# Refining an 82-residue minibinder against a four-helix bundle

The target is a four-helix bundle protein from the bacterium *Lujinxingia vulgaris*, and the sequence shown may be one domain of it. The binder is a small designed protein of 82 residues.

Target sequence: MGKVLDNRVGQTSAVFDRAIELVHFLRRVGMHNFHHERLDCYQVAREVVDWLSNEKFPSGRSHLRDQTLRASESLLLNIAEGASHSGKSRTHHFRIALGSAAELCACLDLLPFKDKADHQNKLRRVGAMLSKL

The site is mostly helical. Nonpolar side chains such as target L22, L26, L69, L76 and L77 lie among charged ones, including R18, R70, D66, E73 and E81. A loop carrying V29, N33 and F34 borders the helices. A binder therefore has to cover greasy surface while answering charges of both signs.

Starting binder: MSAEEIVEKIMNLPSGGTIKIPIEDLALKVKRSPHDVLFIFIRDKENPKTEKPVAPPLDANKPRTKKKVLKLVKNILIGLAQ

Folding the sequences together gives this model.
Amino acid sequence: MGKVLDNRVGQTSAVFDRAIELVHFLRRVGMHNFHHERLDCYQVAREVVDWLSNEKFPSGRSHLRDQTLRASESLLLNIAEGASHSGKSRTHHFRIALGSAAELCACLDLLPFKDKADHQNKLRRVGAMLSKL
Amino acid sequence: MSAEEIVEKIMNLPSGGTIKIPIEDLALKVKRSPHDVLFIFIRDKENPKTEKPVAPPLDANKPRTKKKVLKLVKNILIGLAQ
Repeated sequence: MGKVLDNRVGQTSAVFDRAIELVHFLRRVGMHNFHHERLDCYQVAREVVDWLSNEKFPSGRSHLRDQTLRASESLLLNIAEGASHSGKSRTHHFRIALGSAAELCACLDLLPFKDKADHQNKLRRVGAMLSKL
Repeated sequence: MSAEEIVEKIMNLPSGGTIKIPIEDLALKVKRSPHDVLFIFIRDKENPKTEKPVAPPLDANKPRTKKKVLKLVKNILIGLAQ
């Protein structure tokens, strides 16, 4: 099956183009706030967090749900913070991010998500990348 | 709406909340997780599928976050004025 281009995309392109141009401007003037986008570990971590946001947690496991989501957010926060700093602050945040990736991986062991093995492999890749930063 | 008014709306967003702040023909969408992480996007006012992140995830409780949000909002208004 070939790709189908939606005419609706063409209809919104004027407003969408303005949003794209605004994003390009913001990246130019605040370039240091976007250093994390250039890190492969951030992109892979974001894929896992986005997948997780679409999963339905089992009922009656609110503590595990909270722990899992907290680890996923800590992972993204600390990669972004580390990317924006140098020296000890950079190392500190990447170390916390590494711990959060491991914790998230372990939390997924306890959850019944079908695709979790693929995302746990992504988290192991994130950990390996963080160890080299 | 002034940059300061927009910042106040963002920083006062309750945990777990979402707000859409119209700015001209665009909207600034902000989600605050139950753990107080801010996710900030720009999108078409009418089409949520166009949203794009404009900031890293931010801890709403860190002292520097309000300043970072203010700088972002001022840059948004400058970019739209061009």

Every structure and every binding outcome below was computed from models, and none was measured. Each step was compared with the current lead, which changed only when a variant was predicted to do better.

## I42→V/K52→R

The first step paired two conservative mutations. In the starting binder, I42 on strand 3 packed on target L22, and K52, in a loop, lay against target F16, I20 and V23. With both changes introduced, the verdict for binding was a predicted impairment, so the start remained the current lead. V42 still touched L22, while R52 moved to V23 and L26. The modelled pose also shifted, and binder E24 lost its salt bridge with target R18. That lost charge pairing may have contributed, but the two mutations cannot be separated.

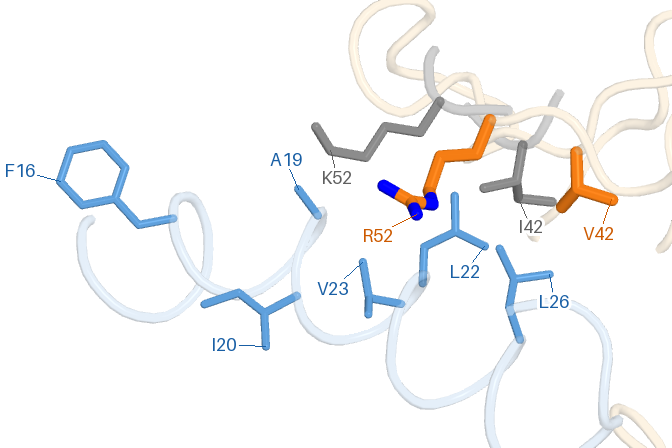
Close-up of I42→V and K52→R, with old side chains gray, new ones orange, and target residues F16, A19, I20, L22, V23 and L26 blue. Here and below, any dashes link polar atoms that lie close in one sampled model; the text goes by what most predictions agree on, which may be fewer bonds.

## H35→S/K52→H

H35 sat in a loop, hydrogen-bonded to target D66 and E73 and packed against D66, L69 and R70. K52 again covered F16, I20 and V23. The interface of the double variant was predicted to be worse than the current lead's, and neither mutation was kept. S35 made only slight contact with R70 and E73, while H52 rested on A19 and V23. Serine is probably too small to replace the histidine's contacts, although K52→H may also have played a part.

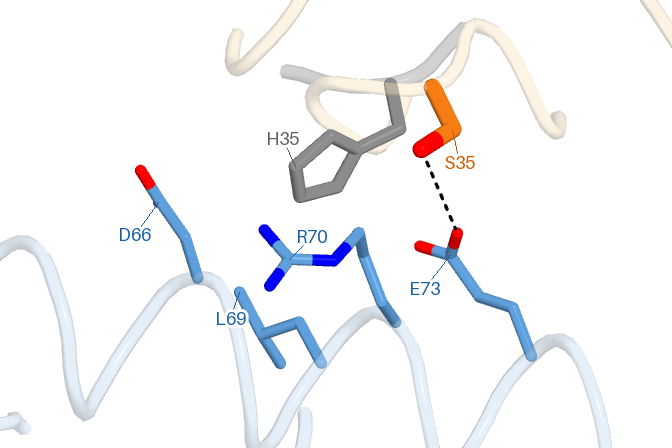
Close-up of H35→S with target residues D66, L69, R70 and E73.

## F39→S/K62→F

F39, on strand 3, packed against target E73. K62, in a loop, formed a salt bridge with target E81. Together, the mutations probably impaired binding by a large margin, according to the prediction, and the lead stood. The model gave no trustworthy placement for either new side chain. Phenylalanine cannot carry lysine's charge, so losing the pairing with E81 is one plausible cost. The share due to F39→S is unknown.

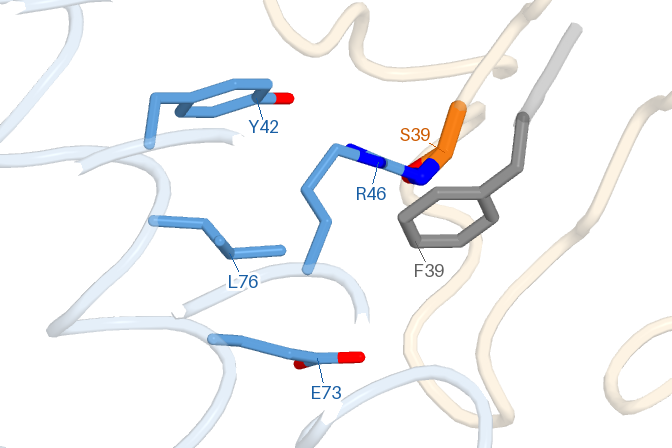
Close-up of F39→S with target residues Y42, R46, E73 and L76.

## K62→H/L80→W

This step changed K62, still paired with E81, and L80, on helix 2. L80 packed on target L22, and its backbone hydrogen-bonded to R18. The variant's predicted affinity for the target decreased sharply, and the lead was unchanged. No reliable arrangement of the new residues emerged. Tryptophan is much bulkier than leucine and may not have fitted, but the contacts cannot confirm this or clear K62→H.

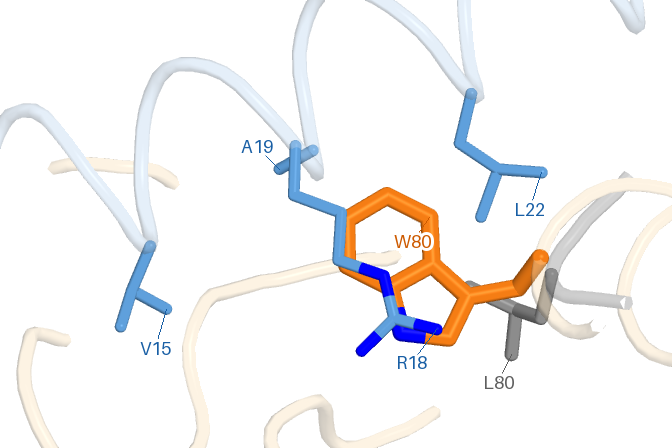
Close-up of L80→W, laid onto the earlier design's pose, with target residues V15, R18, A19 and L22.

## K68→F/L72→V

Both residues lay on helix 2. K68 formed a salt bridge with target E81, and L72 packed on target L26. With this pair introduced, the predicted verdict was impairment, and the lead was retained. F68 only grazed M31, and V72 also turned to M31, leaving L26. The lost charge pairing at position 68 likely mattered, though the smaller side chain at position 72 could have contributed too.

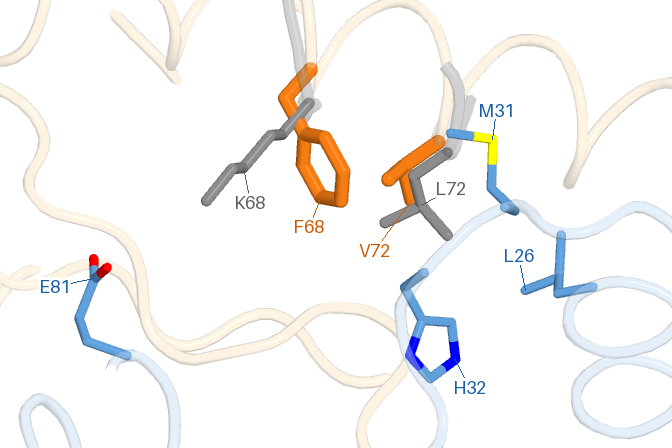
Close-up of K68→F and L72→V with target residues L26, M31, H32 and E81.

## H35→K/P56→T

H35 still had its hydrogen bonds to D66 and E73 and its packing on D66, L69 and R70. P56, in a loop, packed on target N33 and H36. The interface of this variant was predicted to be far worse than the lead's, so both original residues stayed. The model did not settle on a dependable pose. Lysine could in principle pair with D66 or E73, but it would also bring positive charge near R70, which may have counted against it.

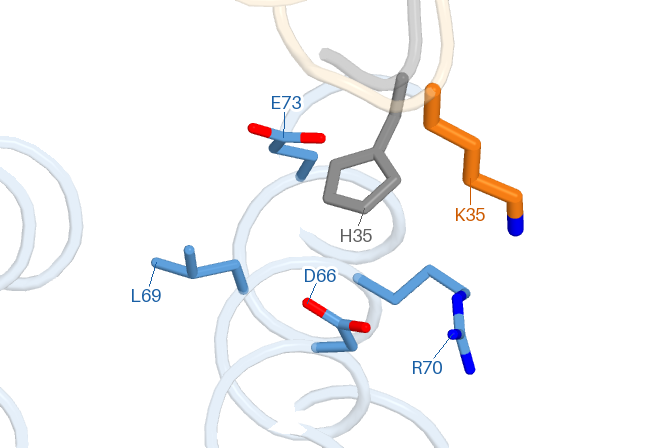
Close-up of H35→K with target residues D66, L69, R70 and E73.

## F41→Y/V54→A

F41, on strand 3, made only marginal contact with target R46. V54, in a loop, packed on target L26. This combination probably impaired binding severely, by the model's estimate, and was not carried forward. Neither new residue could be placed with confidence. Alanine offers less nonpolar surface than valine, a possible reason for the loss, but F41→Y was present as well.

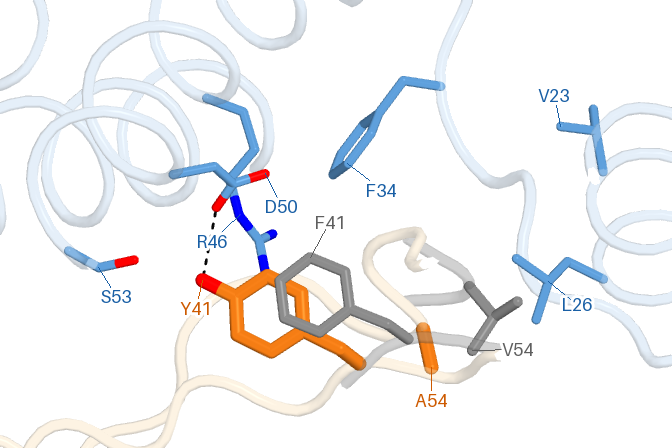
Close-up of F41→Y and V54→A with target residues V23, L26, F34, R46, D50 and S53.

## F41→Y/V54→K

The same tyrosine returned with a different partner, again replacing the slight F41 contact with R46 and the V54 packing on L26. The variant's predicted affinity fell by a large amount, and the lead held. Its pose was again unreliable. A charged lysine suits a nonpolar neighbor such as L26 poorly, but because F41→Y featured in both pairs, neither step isolates position 54.

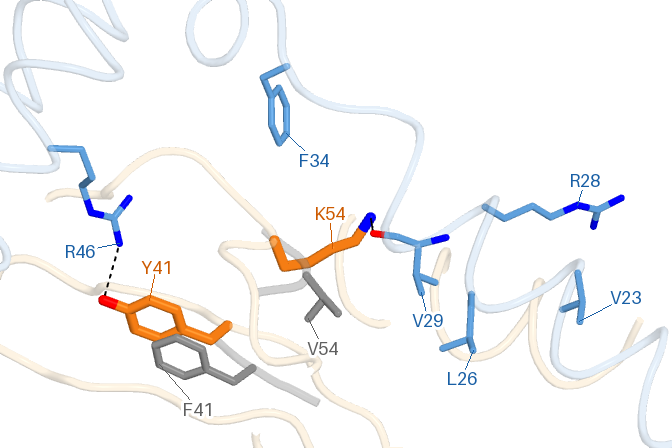
Close-up of F41→Y and V54→K with target residues V23, L26, R28, V29, F34 and R46.

## H35→W/P56→S

H35 and P56 were changed together once more, from the same contacts: H35 with D66, L69, R70 and E73, and P56 with N33 and H36. With these mutations introduced, the predicted verdict was improvement. Both were carried forward, making this the current lead. W35 packed across D66, L69, R70 and E73, giving up the histidine's hydrogen bonds, while S56 kept its contact with H36. Tryptophan's large aromatic surface probably suited this mixed patch, but the benefit belongs to the pair as tested.

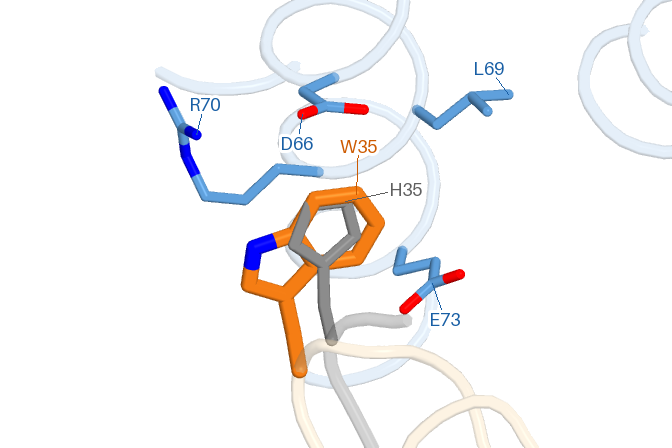
Close-up of H35→W with target residues D66, L69, R70 and E73.

## F39→N/V54→F

In the new lead, F39 packed on E73 and V54 on L26. The interface of the double variant was predicted to be better than the lead's, so both mutations joined W35 and S56 in a new current lead. F54 packed on L26, V29 and N33, and its backbone hydrogen-bonded to N33. N39 retained only a faint contact with E73. The pose shifted: S56 gained a hydrogen bond to H36 and the A55 backbone one to R46, while E24 lost its salt bridge with R18. The larger aromatic side chain at position 54 likely helped by covering more of the loop, though F39→N was not tested alone.

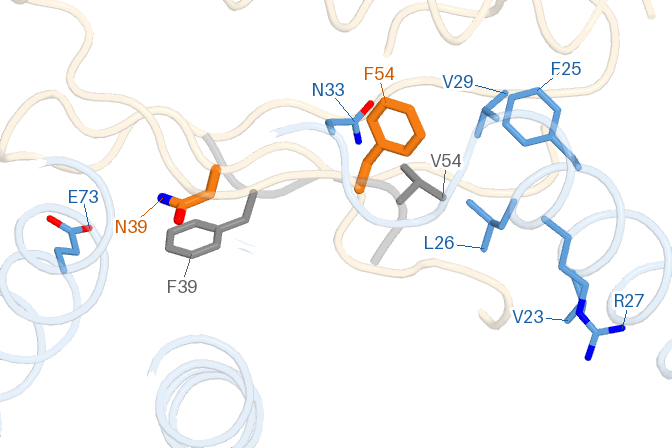
Close-up of F39→N and V54→F with target residues V23, F25, L26, R27, V29, N33 and E73.

## F54→L/K62→P

F54 now held L26, V29 and N33, while K62 had only a weak contact with E81. Replacing both probably impaired binding greatly, in the model's judgment, and the lead kept F54 and K62. No confident placement was available to explain the drop. Leucine is nonpolar but lacks the aromatic ring, and proline restricts the backbone, so either change could be responsible.

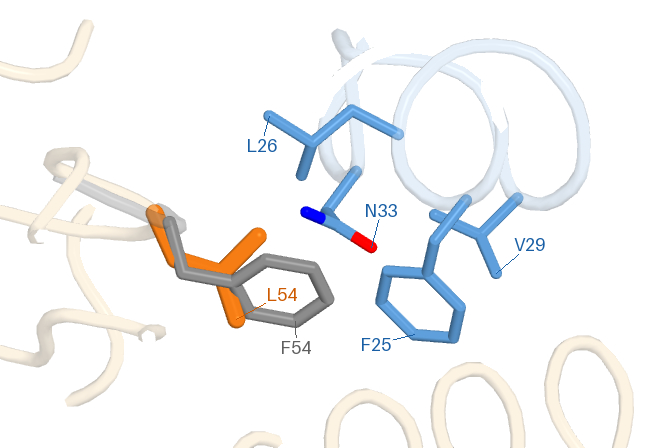
Close-up of F54→L, laid onto the earlier design's pose, with target residues F25, L26, V29 and N33.

## W35→F/A55→V

W35 packed on D66, L69, R70 and E73, and the A55 backbone hydrogen-bonded to R46. The variant's predicted affinity decreased markedly, leaving the lead in place. F35 reached only L69 and R70, while V55 packed on F34 instead of keeping the R46 bond. The pose moved, and S56 lost its contacts with E37. Phenylalanine's smaller ring system probably covered less of the patch, but A55→V clouds the comparison.

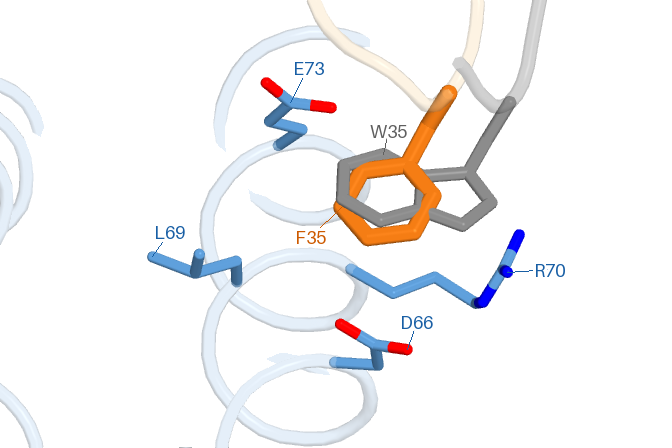
Close-up of W35→F with target residues D66, L69, R70 and E73.

## I42→V/K62→R

I42 packed on L22, and K62 lightly touched E81. With this gentle-looking pair introduced, the predicted verdict was severe impairment, and neither mutation was accepted. The pose was not dependable. Valine stays nonpolar and arginine keeps the positive charge, so simple chemistry does not explain the size of the drop.

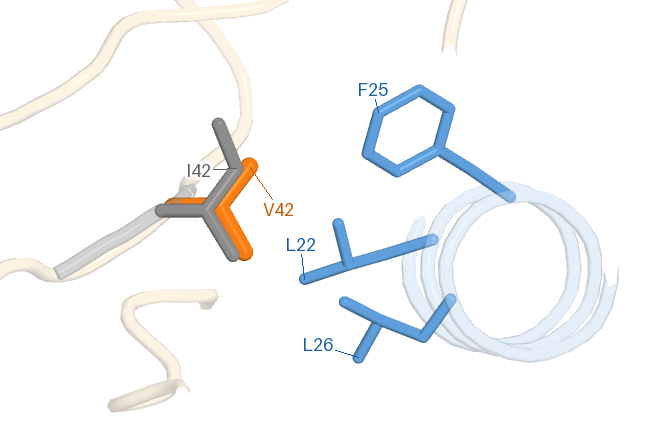
Close-up of I42→V, laid onto the earlier design's pose, with target residues L22, F25 and L26.

## L26→Y/P57→K

Binder L26, on strand 2, packed on target F25, and P57, in a loop, packed on target L76. The interface was predicted to be far worse than the lead's, and both residues were retained. The model could not place the replacements reliably. Lysine puts a charge where P57 had met a nonpolar leucine, a plausible penalty, but the effect of L26→Y cannot be separated from it.

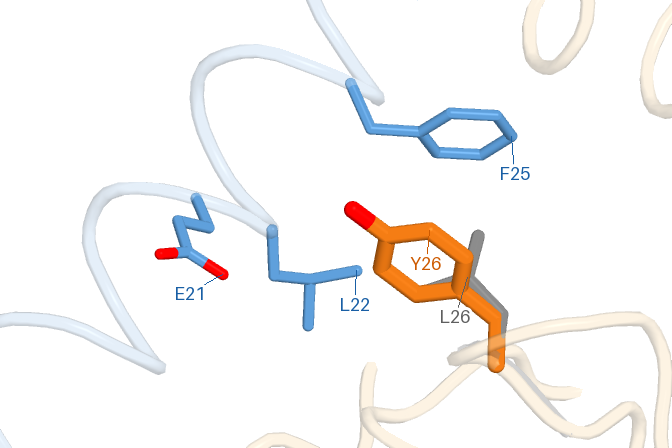
Close-up of L26→Y, laid onto the earlier design's pose, with target residues E21, L22 and F25.

## W35→R/N75→S

W35 covered D66, L69, R70 and E73, while N75, on helix 2, hydrogen-bonded to target N33. This pair probably impaired binding by a wide margin, the prediction indicated, so the lead did not change. No credible pose showed where the new side chains went. Arginine adds positive charge near R70 and gives up tryptophan's aromatic surface, which may have hurt, with N75→S a possible second cause.

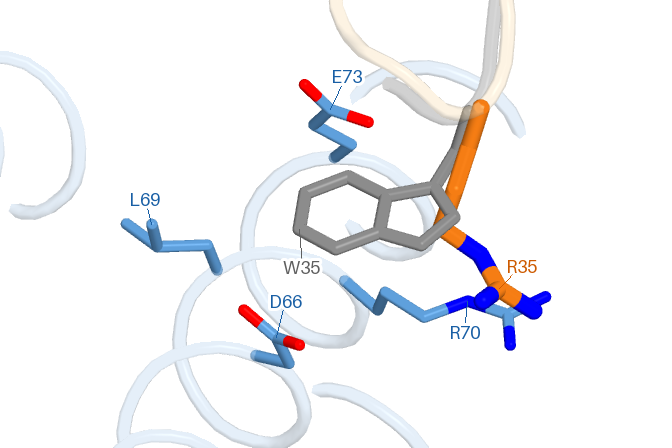
Close-up of W35→R, laid onto the earlier design's pose, with target residues D66, L69, R70 and E73.

## I42→V/N75→K

Again I42 packed on L22, and N75 hydrogen-bonded to N33. The variant's predicted affinity for the target decreased, and the lead was kept. Yet V42 touched both L22 and L26, and K75 kept a hydrogen bond to N33 while adding others to the backbone of V29 and G30. The contacts do not explain this result: more of them did not bring a better prediction.

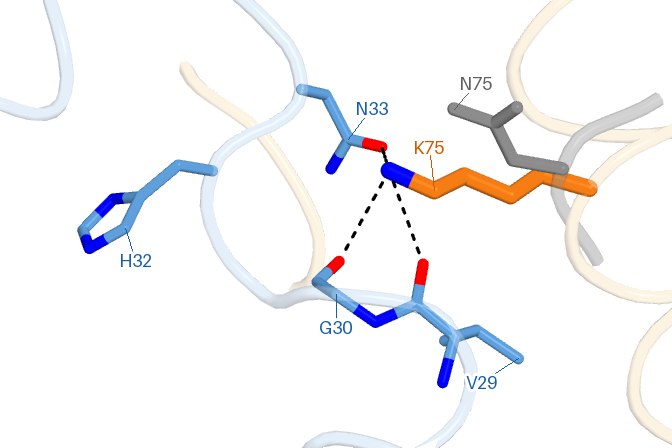
Close-up of N75→K with target residues V29, G30, H32 and N33.

## S33→H/D44→Y

S33, on strand 2, hydrogen-bonded to target E73, and D44, on strand 3, formed a salt bridge with target R18. With both replaced, the predicted verdict was strong impairment, and the lead survived. The new residues had no dependable placement. Tyrosine lacks aspartate's negative charge, so the loss of pairing with R18 is a reasonable suspect, alongside the bulkier residue at position 33.

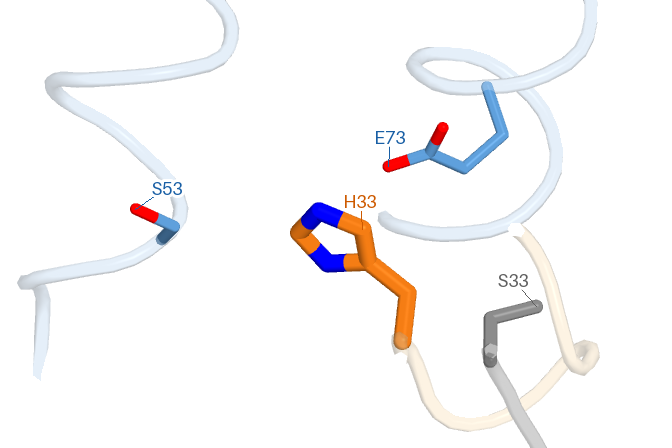
Close-up of S33→H with target residues S53 and E73.

## The final design

The best design overall was the lead formed by F39→N/V54→F on top of H35→W/P56→S. It was predicted to be far better than the start, with a confidently modelled interface.

Final binder: MSAEEIVEKIMNLPSGGTIKIPIEDLALKVKRSPWDVLNIFIRDKENPKTEKPFASPLDANKPRTKKKVLKLVKNILIGLAQ

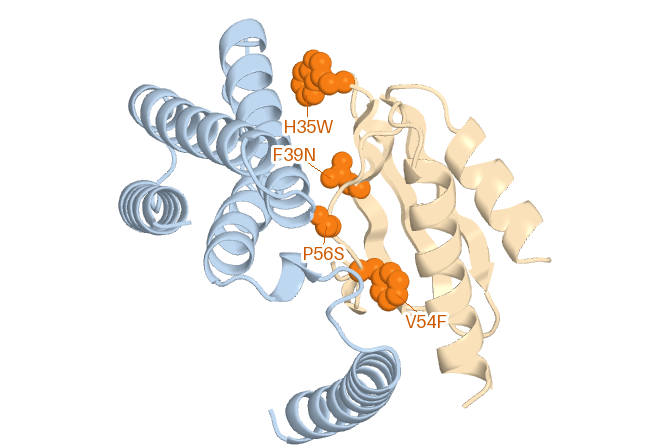
The whole final complex, with the target pale blue, the binder pale orange, and side chains that differ from the start shown as orange spheres.

## What this target wants from a binder

The predictions favor a broad aromatic residue at position 35, facing D66, L69, R70 and E73. Tryptophan appeared in the improved pair, whereas serine, lysine, phenylalanine and arginine all appeared in weaker ones. Position 54 seems to want a large aromatic side chain against L26, V29 and N33: phenylalanine did well, while alanine, lysine and leucine came with large predicted losses. Each of these had a partner mutation, so the preferences are suggestive rather than isolated.

Around them, a small polar residue at position 56 is favored near H36 and E37, though threonine fared badly alongside H35→K. Keeping D44 opposite R18, S33 opposite E73 and N75 opposite N33 is the safer choice, as is keeping nonpolar residues at positions 26, 42, 57, 72 and 80. Even I42→V accompanied a predicted loss in every pairing. K62 is also best left alone, since all four replacements coincided with large losses, for reasons the contacts do not settle.

The predictions advise against placing lysine or arginine beside R70, putting charge against the nonpolar patches, or trimming the aromatic side chains at positions 35 and 54. They also warn against judging a variant by its number of contacts alone.